The target is a beta-glucosidase from Neognathae.

Target sequence: MENYTMEGRTYRYYGQEAPLYPFGYGLSYTTFQYRDLVLSPPALPVCANLSVSVVLENTGQRDGEEVVQLYLRWEQSSVPVPRWQLVAFRRVAVLAGRETKLSFQVVAEQRAIWAQDWHLEPGTFTLFVGGQQPGQQMRVPSEVLSARFTVTGAARPLRGC

Starting nanobody, numbered sequentially along the chain: QVQLVESGGGLVQAGGSLRLSCAASGRTSIILQVGWFRQAPGKEREFVAAIIFLGDSTYYADSVKGRFTISRDNAKNTVYLQMNSLKPEDTAVYYCAAQAPVRPDVSNPNEYPYWGQGTQVTVSS

Backbone model:
């Protein structure tokens, strides 16, 4: 159980880590743009959820689907954590030239870290939204928007939420 | 809050098959990865298989590769473990575990915050 170490060598915390989706996954016959990323509230207690809204526009000439992906980065953590963690995704169809507003919840449980137990910590986080993992090299680059939010209060066990 | 319930365990003769189910309830929309682990008496819990929901990527321990298949039915919030060509050494309590954010080490039980109660699989000679 505790024999599998959580030390930094077990996780990739630098930009050399392989993406969850390999280069070229989700090939698109159209292009997409993200805008108007809003996090609400921008500061929240450790057990609270974050509301996320973003606009996805099909900027190309063909109807298409985008796999919208949300990634979380801890800007500080008491233990080593992976550089990027996927926290939500959704396949969204958008007609050529049209746009849609998307809403997601990033729940407190998705910020939990392991250090002898699962717990939540205060601190600063960055949320990324886009059609690819942040920093993933793509032949046709897609936008990845980001915004920060803060989590306030004392650290506490996940089960106490 | 997420609850996981395993089912499908039982007694089977060597060479036989079983299909385990891991049904999720509660806030299931946050589950992005499910792993199966097993624990035989006197042994540590060991990784069996995992599926990452984005792209349905699957991973297997060497001891089960080619014999076990992990899959999911998103509509039913259920992950399955199809176990074929069962051997006496597959005898164990099998647990499903769920992870909210996807973590790079699918085989580390400490990276899974949610666990089922386990289901017994017994393979007789």

Every structure and binding outcome here comes from computation, with nothing measured in the lab.

Trial 1 makes Ala100→Pro in the binder's CDR3, where alanine rests against the target's Gln110. In this model, the edit appears to leave binding about the same, and it is not kept. Proline only grazes the target's Glu109 and Gln110, so its ring seems to add little.

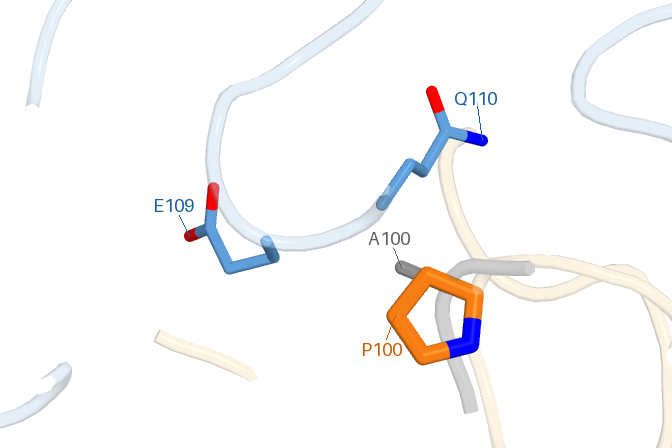
Ala100→Pro beside the target's Glu109 and Gln110, with the old side chain gray, the new one orange and target residues blue. Dashes in these pictures mark polar contacts in a single prediction; a bond that most other predictions lack is treated as absent in the text.

Trial 2 combines Leu32→Tyr in CDR1, Leu54→Ala in CDR2 and Ala100→Leu. On the target, Leu32 touches Leu86, Val87 and Phe89; Leu54 touches Gln69, Leu86 and Phe89; and Ala100 touches Gln110. The variant is predicted to bind less avidly than the best design so far and is dropped. Leu100 adds the target's Glu109, but Tyr32 and Ala54 both lose its Leu86, and the binder's Phe53 leaves Phe89. Poorer coverage of this hydrophobic patch may be the cost, though no edit is tested alone.

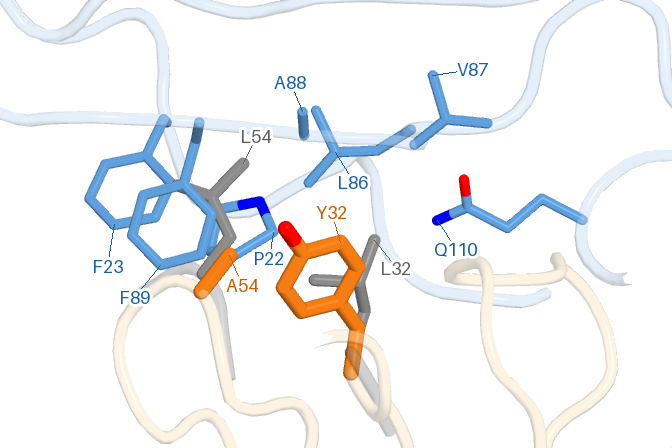
Leu54→Ala and Leu32→Tyr near the target's Phe23, Leu86, Val87, Ala88 and Phe89.

Trial 3 makes Gly55→Met in CDR2, where glycine just brushes the target's Tyr25. The result is a weaker predicted binder and is set aside. Methionine settles against Tyr25, but the pose shifts and the binder's Leu54 loses the target's Gln69. Glycine may permit a loop shape that methionine strains.

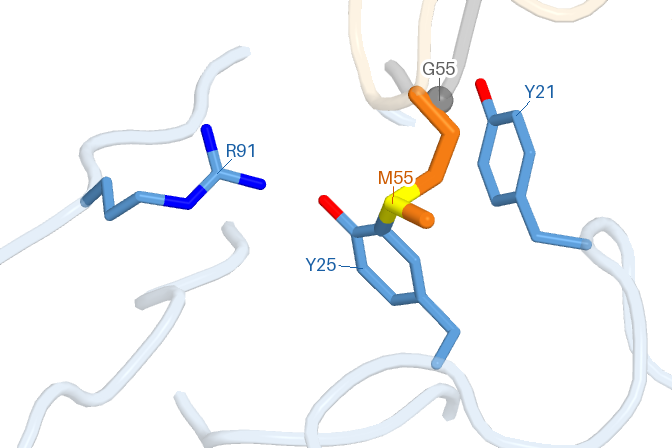
Gly55→Met with the target's Tyr21, Tyr25 and Arg91.

Trial 4 makes Tyr114→Trp in CDR3, where tyrosine hardly reaches the target's Glu109. The edit raises predicted affinity and is carried forward. Tryptophan lies against Glu109, probably because its larger ring spans the gap. The binder's Ile30 also reaches Glu109 and its Arg103 meets the target's Pro82, although its Phe53 loses Phe89.

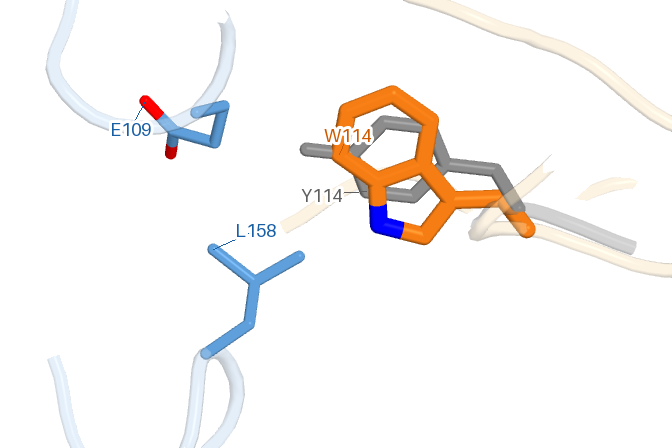
Tyr114→Trp with the target's Glu109 and Leu158.

Trial 5 makes Asp105→Gly in CDR3, where aspartate leans on the target's Tyr11. In this model, the edit appears to weaken binding, so it is dropped. Glycine makes no lasting contact. Some contacts return elsewhere, but those just gained by the binder's Ile30 and Arg103 disappear, as does a backbone hydrogen bond between its Tyr112 and the target's Trp118. Removing the side chain may loosen the loop.

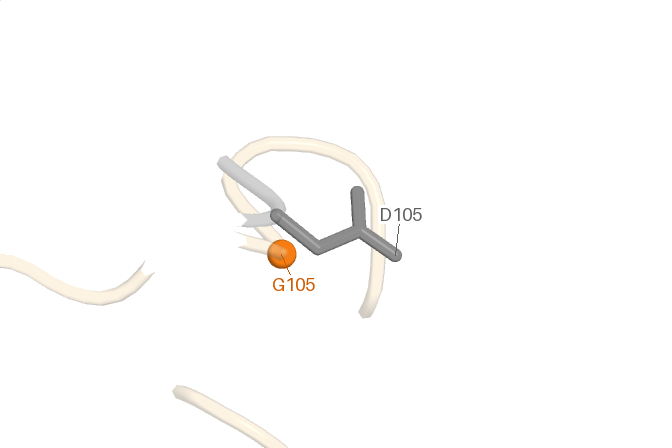
Asp105→Gly, with the old binder laid onto the new pose and no target residue close enough to draw.

Trial 6 makes Pro101→Ala in CDR3, where proline contacts the target's Gln85 and Gln110. Predicted affinity rises, and the edit joins Trp114 in the best design so far. Alanine retains only Gln85, but the neighboring Ala100 gains a backbone hydrogen bond to the target's Gln110. A smaller, less constrained residue probably lets the main chain settle into place.

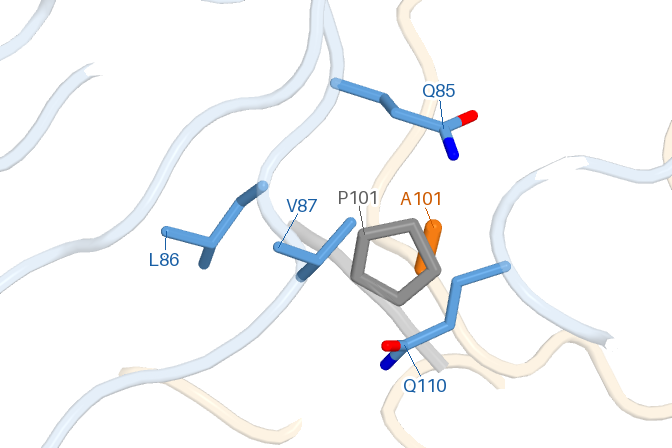
Pro101→Ala with the target's Gln85, Leu86, Val87 and Gln110.

Trial 7 combines Ser57→Thr in CDR2 with Tyr112→Phe and Pro113→Gly in CDR3. Ser57 skims the target's Leu20, while Tyr112 forms a backbone hydrogen bond with the target's Trp118 and Pro113 rests against that tryptophan. This binder should bind less avidly, according to the prediction, and is not kept. Thr57 still skims Leu20, but Phe112 and Gly113 only graze Trp118. The binder's Arg103 loses both Trp118 and its hydrogen bond to the backbone of the target's Ala112. A looser hold around Trp118 is a plausible shared cause.

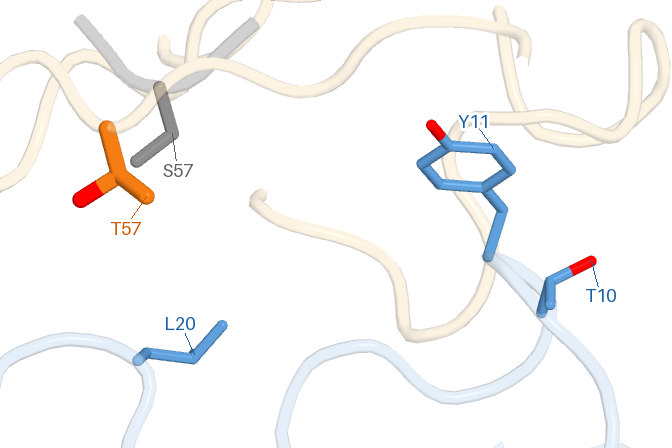
Ser57→Thr with the target's Thr10, Tyr11 and Leu20.

Trial 8 combines Ile30→Leu in CDR1 with Ala100→Val and Val102→Ile in CDR3. Ile30 touches the target's Val107 and Glu109, Ala100 hydrogen-bonds to its Gln110, and Val102 sits against its Leu86, joined backbone to backbone. Modelled binding is about the same, so the edits are left behind. Both hydrogen bonds survive. Val100 adds packing against the target's Glu109 and Gln110, and Ile102 reaches its Leu20, but Leu30 loses Glu109 and the binder's Arg103 loses Ala112 and Trp118. Gains and losses may cancel.

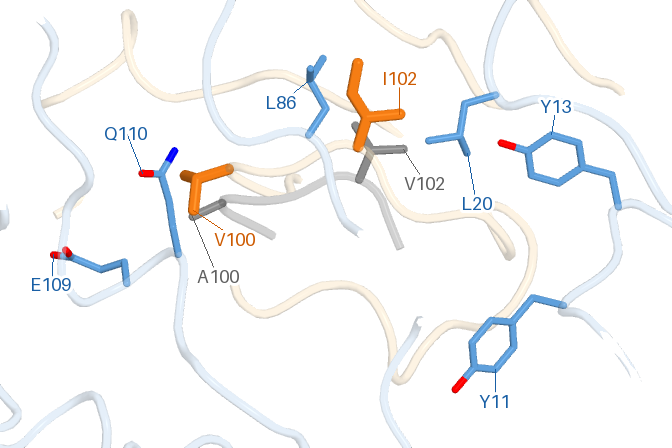
Val102→Ile and Ala100→Val with the target's Leu20, Leu86, Glu109 and Gln110.

Trial 9 makes Glu111→Asp in CDR3, where glutamate has only a glancing contact with the target's Trp118. In this model, the binder appears no better or worse, and glutamate stays. Aspartate is equally peripheral and carries the same charge, which likely explains the tie.

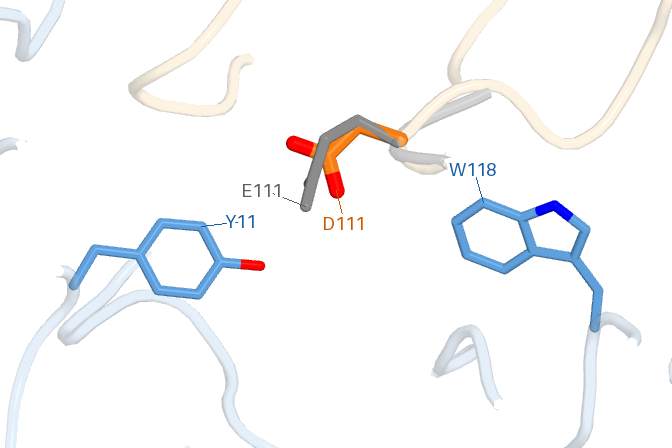
Glu111→Asp with the target's Tyr11 and Trp118.

Trial 10 combines Leu54→Ile, Glu111→Phe and Pro113→Glu. Leu54 now contacts the target's Tyr21, Leu86 and Phe89, while Glu111 brushes its Trp118 and Pro113 rests on it. Together the edits lower predicted affinity and are discarded. Ile54 trades Tyr21 for the target's Phe23, Val67 and Gln69, Phe111 reaches its Pro82, and Glu113 keeps Trp118, while the binder's Arg103 again loses Ala112 and Trp118. The contacts do not clearly explain the decline, though placing a negative charge near the target's Glu109 could contribute.

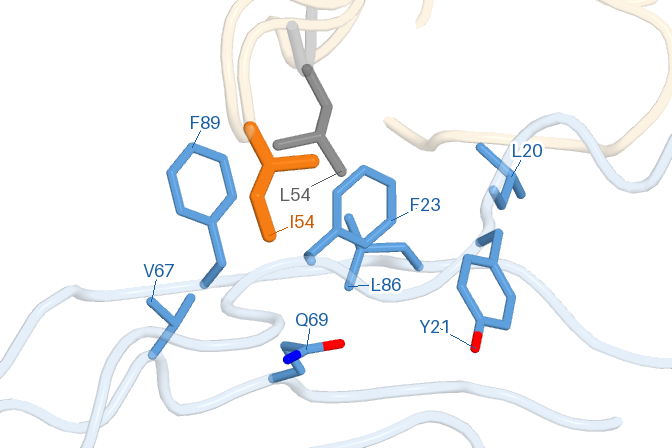
Leu54→Ile among the target's Tyr21, Phe23, Val67, Gln69, Leu86 and Phe89.

Trial 11 combines Arg103→Ser, Asn110→Gly and Pro113→Leu, all in CDR3. Arg103 lies against the target's Pro82, Gln85 and Trp118 and hydrogen-bonds to Gln85 and the Ala112 backbone. Asn110 touches and hydrogen-bonds to the target's Trp114, and Pro113 contacts its Trp118. The variant is expected to bind far less avidly than the best design so far and is dropped. Leu113 adds the target's Glu109, but Ser103 holds nothing steadily and Gly110 merely grazes Trp118. Losing two side chains that supply both packing and hydrogen bonds probably explains the large drop, though their shares cannot be separated.

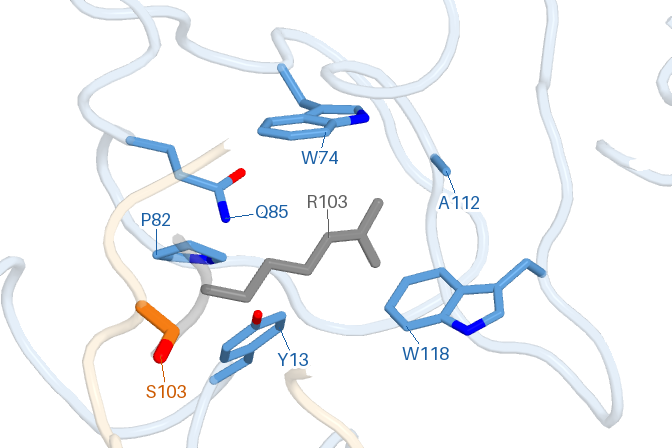
Arg103→Ser with the target's Trp74, Pro82, Gln85, Ala112 and Trp118.

Trial 12 makes Ala101→Thr, where alanine touches the target's Gln85. This variant is a weaker predicted binder, so alanine stays. Threonine hydrogen-bonds to Gln85 and reaches the target's Gln110, yet the binder's Arg103 loses the target's Pro82. Both proline and threonine touch more than alanine and fare worse, suggesting that bulk here displaces the loop.

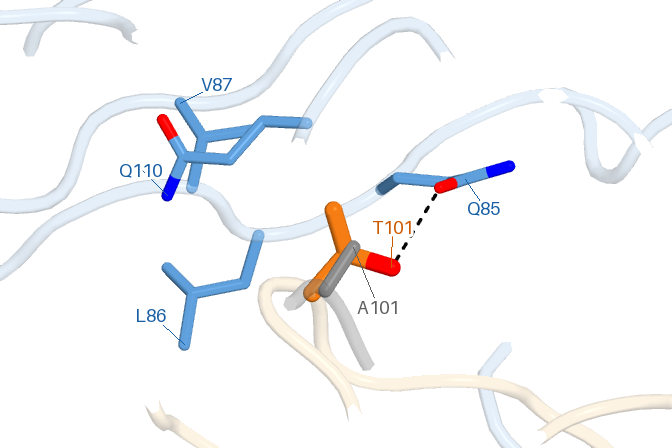
Ala101→Thr with the target's Gln85, Leu86, Val87 and Gln110.

Trial 13 makes Val102→Tyr, where valine sits against the target's Leu86 and shares a backbone hydrogen bond with it. In this model, the edit appears to leave the binder worse at binding, and it is not kept. Tyrosine preserves both interactions, so the contacts offer no explanation. Its ring may fit poorly where compact valine or isoleucine can sit.

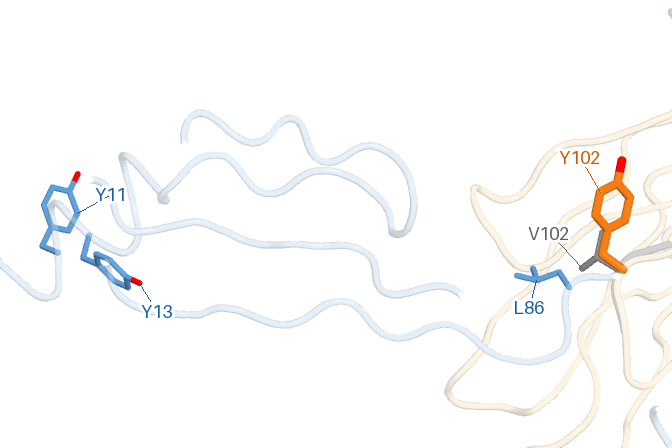
Val102→Tyr with the target's Tyr11, Tyr13 and Leu86.

Trial 14 combines Ser57→Arg, Asp105→Tyr and Pro113→Met. Ser57 skims the target's Leu20, Asp105 by now has no stable contact, and Pro113 rests on the target's Trp118. The combination raises predicted affinity, and all three edits are carried forward. Tyr105 nestles against the target's Tyr11 and Tyr13, Met113 spans its Glu109, Trp118 and Leu158, and Arg57 only brushes its Pro19 and Tyr21. The binder's Phe53 and Leu54 regain Phe89 and Gln69, respectively, while Arg103 gives up its bond to Ala112. Broader packing at 105 and 113 is the likeliest reason, although neither edit is isolated.

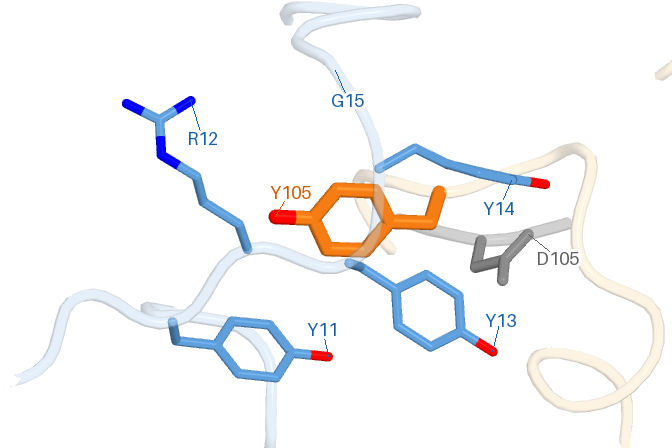
Asp105→Tyr beside the target's loop from Tyr11 to Gly15.

Trial 15 makes Tyr105→Lys, where tyrosine contacts the target's Tyr11 and Tyr13. The variant is predicted to bind about as avidly as the best design so far, and tyrosine stays. Lysine keeps Tyr13 and exchanges Tyr11 for the target's Glu17. Its long chain and positive charge near that acid may compensate for the lost ring.

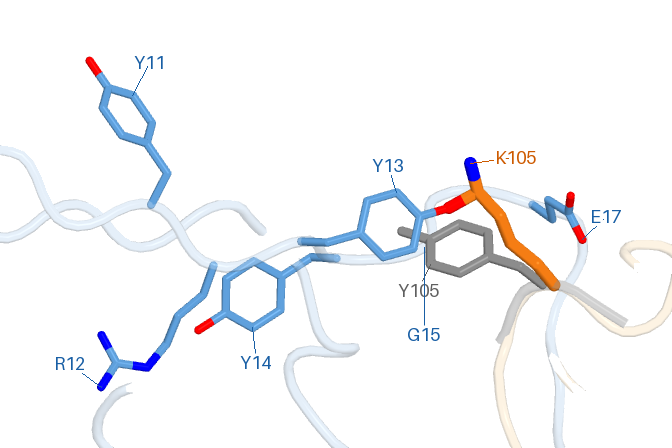
Tyr105→Lys with the target's Tyr11, Tyr13 and Glu17.

The best design overall comes from trial 14 and carries Ser57→Arg, Pro101→Ala, Asp105→Tyr, Pro113→Met and Tyr114→Trp. It is predicted to bind far better than the starting nanobody, with a confidently modelled interface.

Final sequence: QVQLVESGGGLVQAGGSLRLSCAASGRTSIILQVGWFRQAPGKEREFVAAIIFLGDRTYYADSVKGRFTISRDNAKNTVYLQMNSLKPEDTAVYYCAAQAAVRPYVSNPNEYMWWGQGTQVTVSS

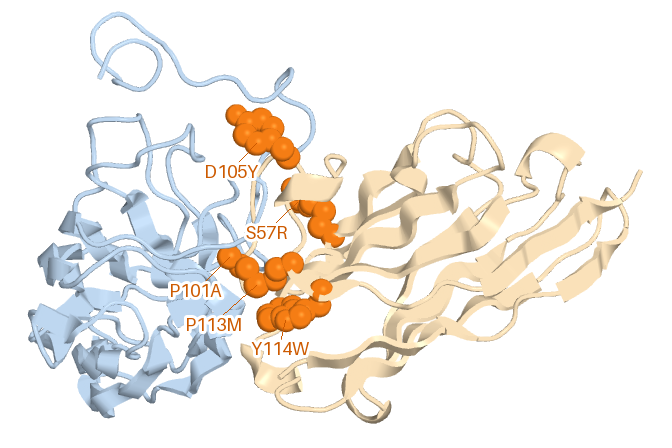
The final complex, with the target pale blue, the binder pale orange and the side chains that differ from the start as orange spheres.

Against this target, the predictions favor an interface carried mainly by CDR3. Its core has small alanine at 101 and a compact aliphatic residue at 102, with backbone hydrogen bonds from 100 and 102 to the target's Gln110 and Leu86. The binder's Arg103 holds the target's Pro82 and Gln85, and its Asn110 and Tyr112 engage the target's Trp114 and Trp118. Tryptophan is favored at binder position 114, against the target's Glu109, which also forms a salt bridge with the binder's Arg27. On less direct evidence, so are methionine at 113, tyrosine or lysine at 105, and hydrophobic residues at 32, 53 and 54 covering the target's patch around Leu86 and Phe89.

The predictions disfavor methionine at binder position 55, proline or threonine at 101, tyrosine at 102, glycine at 105, and shrinking Arg103 and Asn110 together. An added contact is not enough on its own: it seems to help when the surrounding loop stays well seated.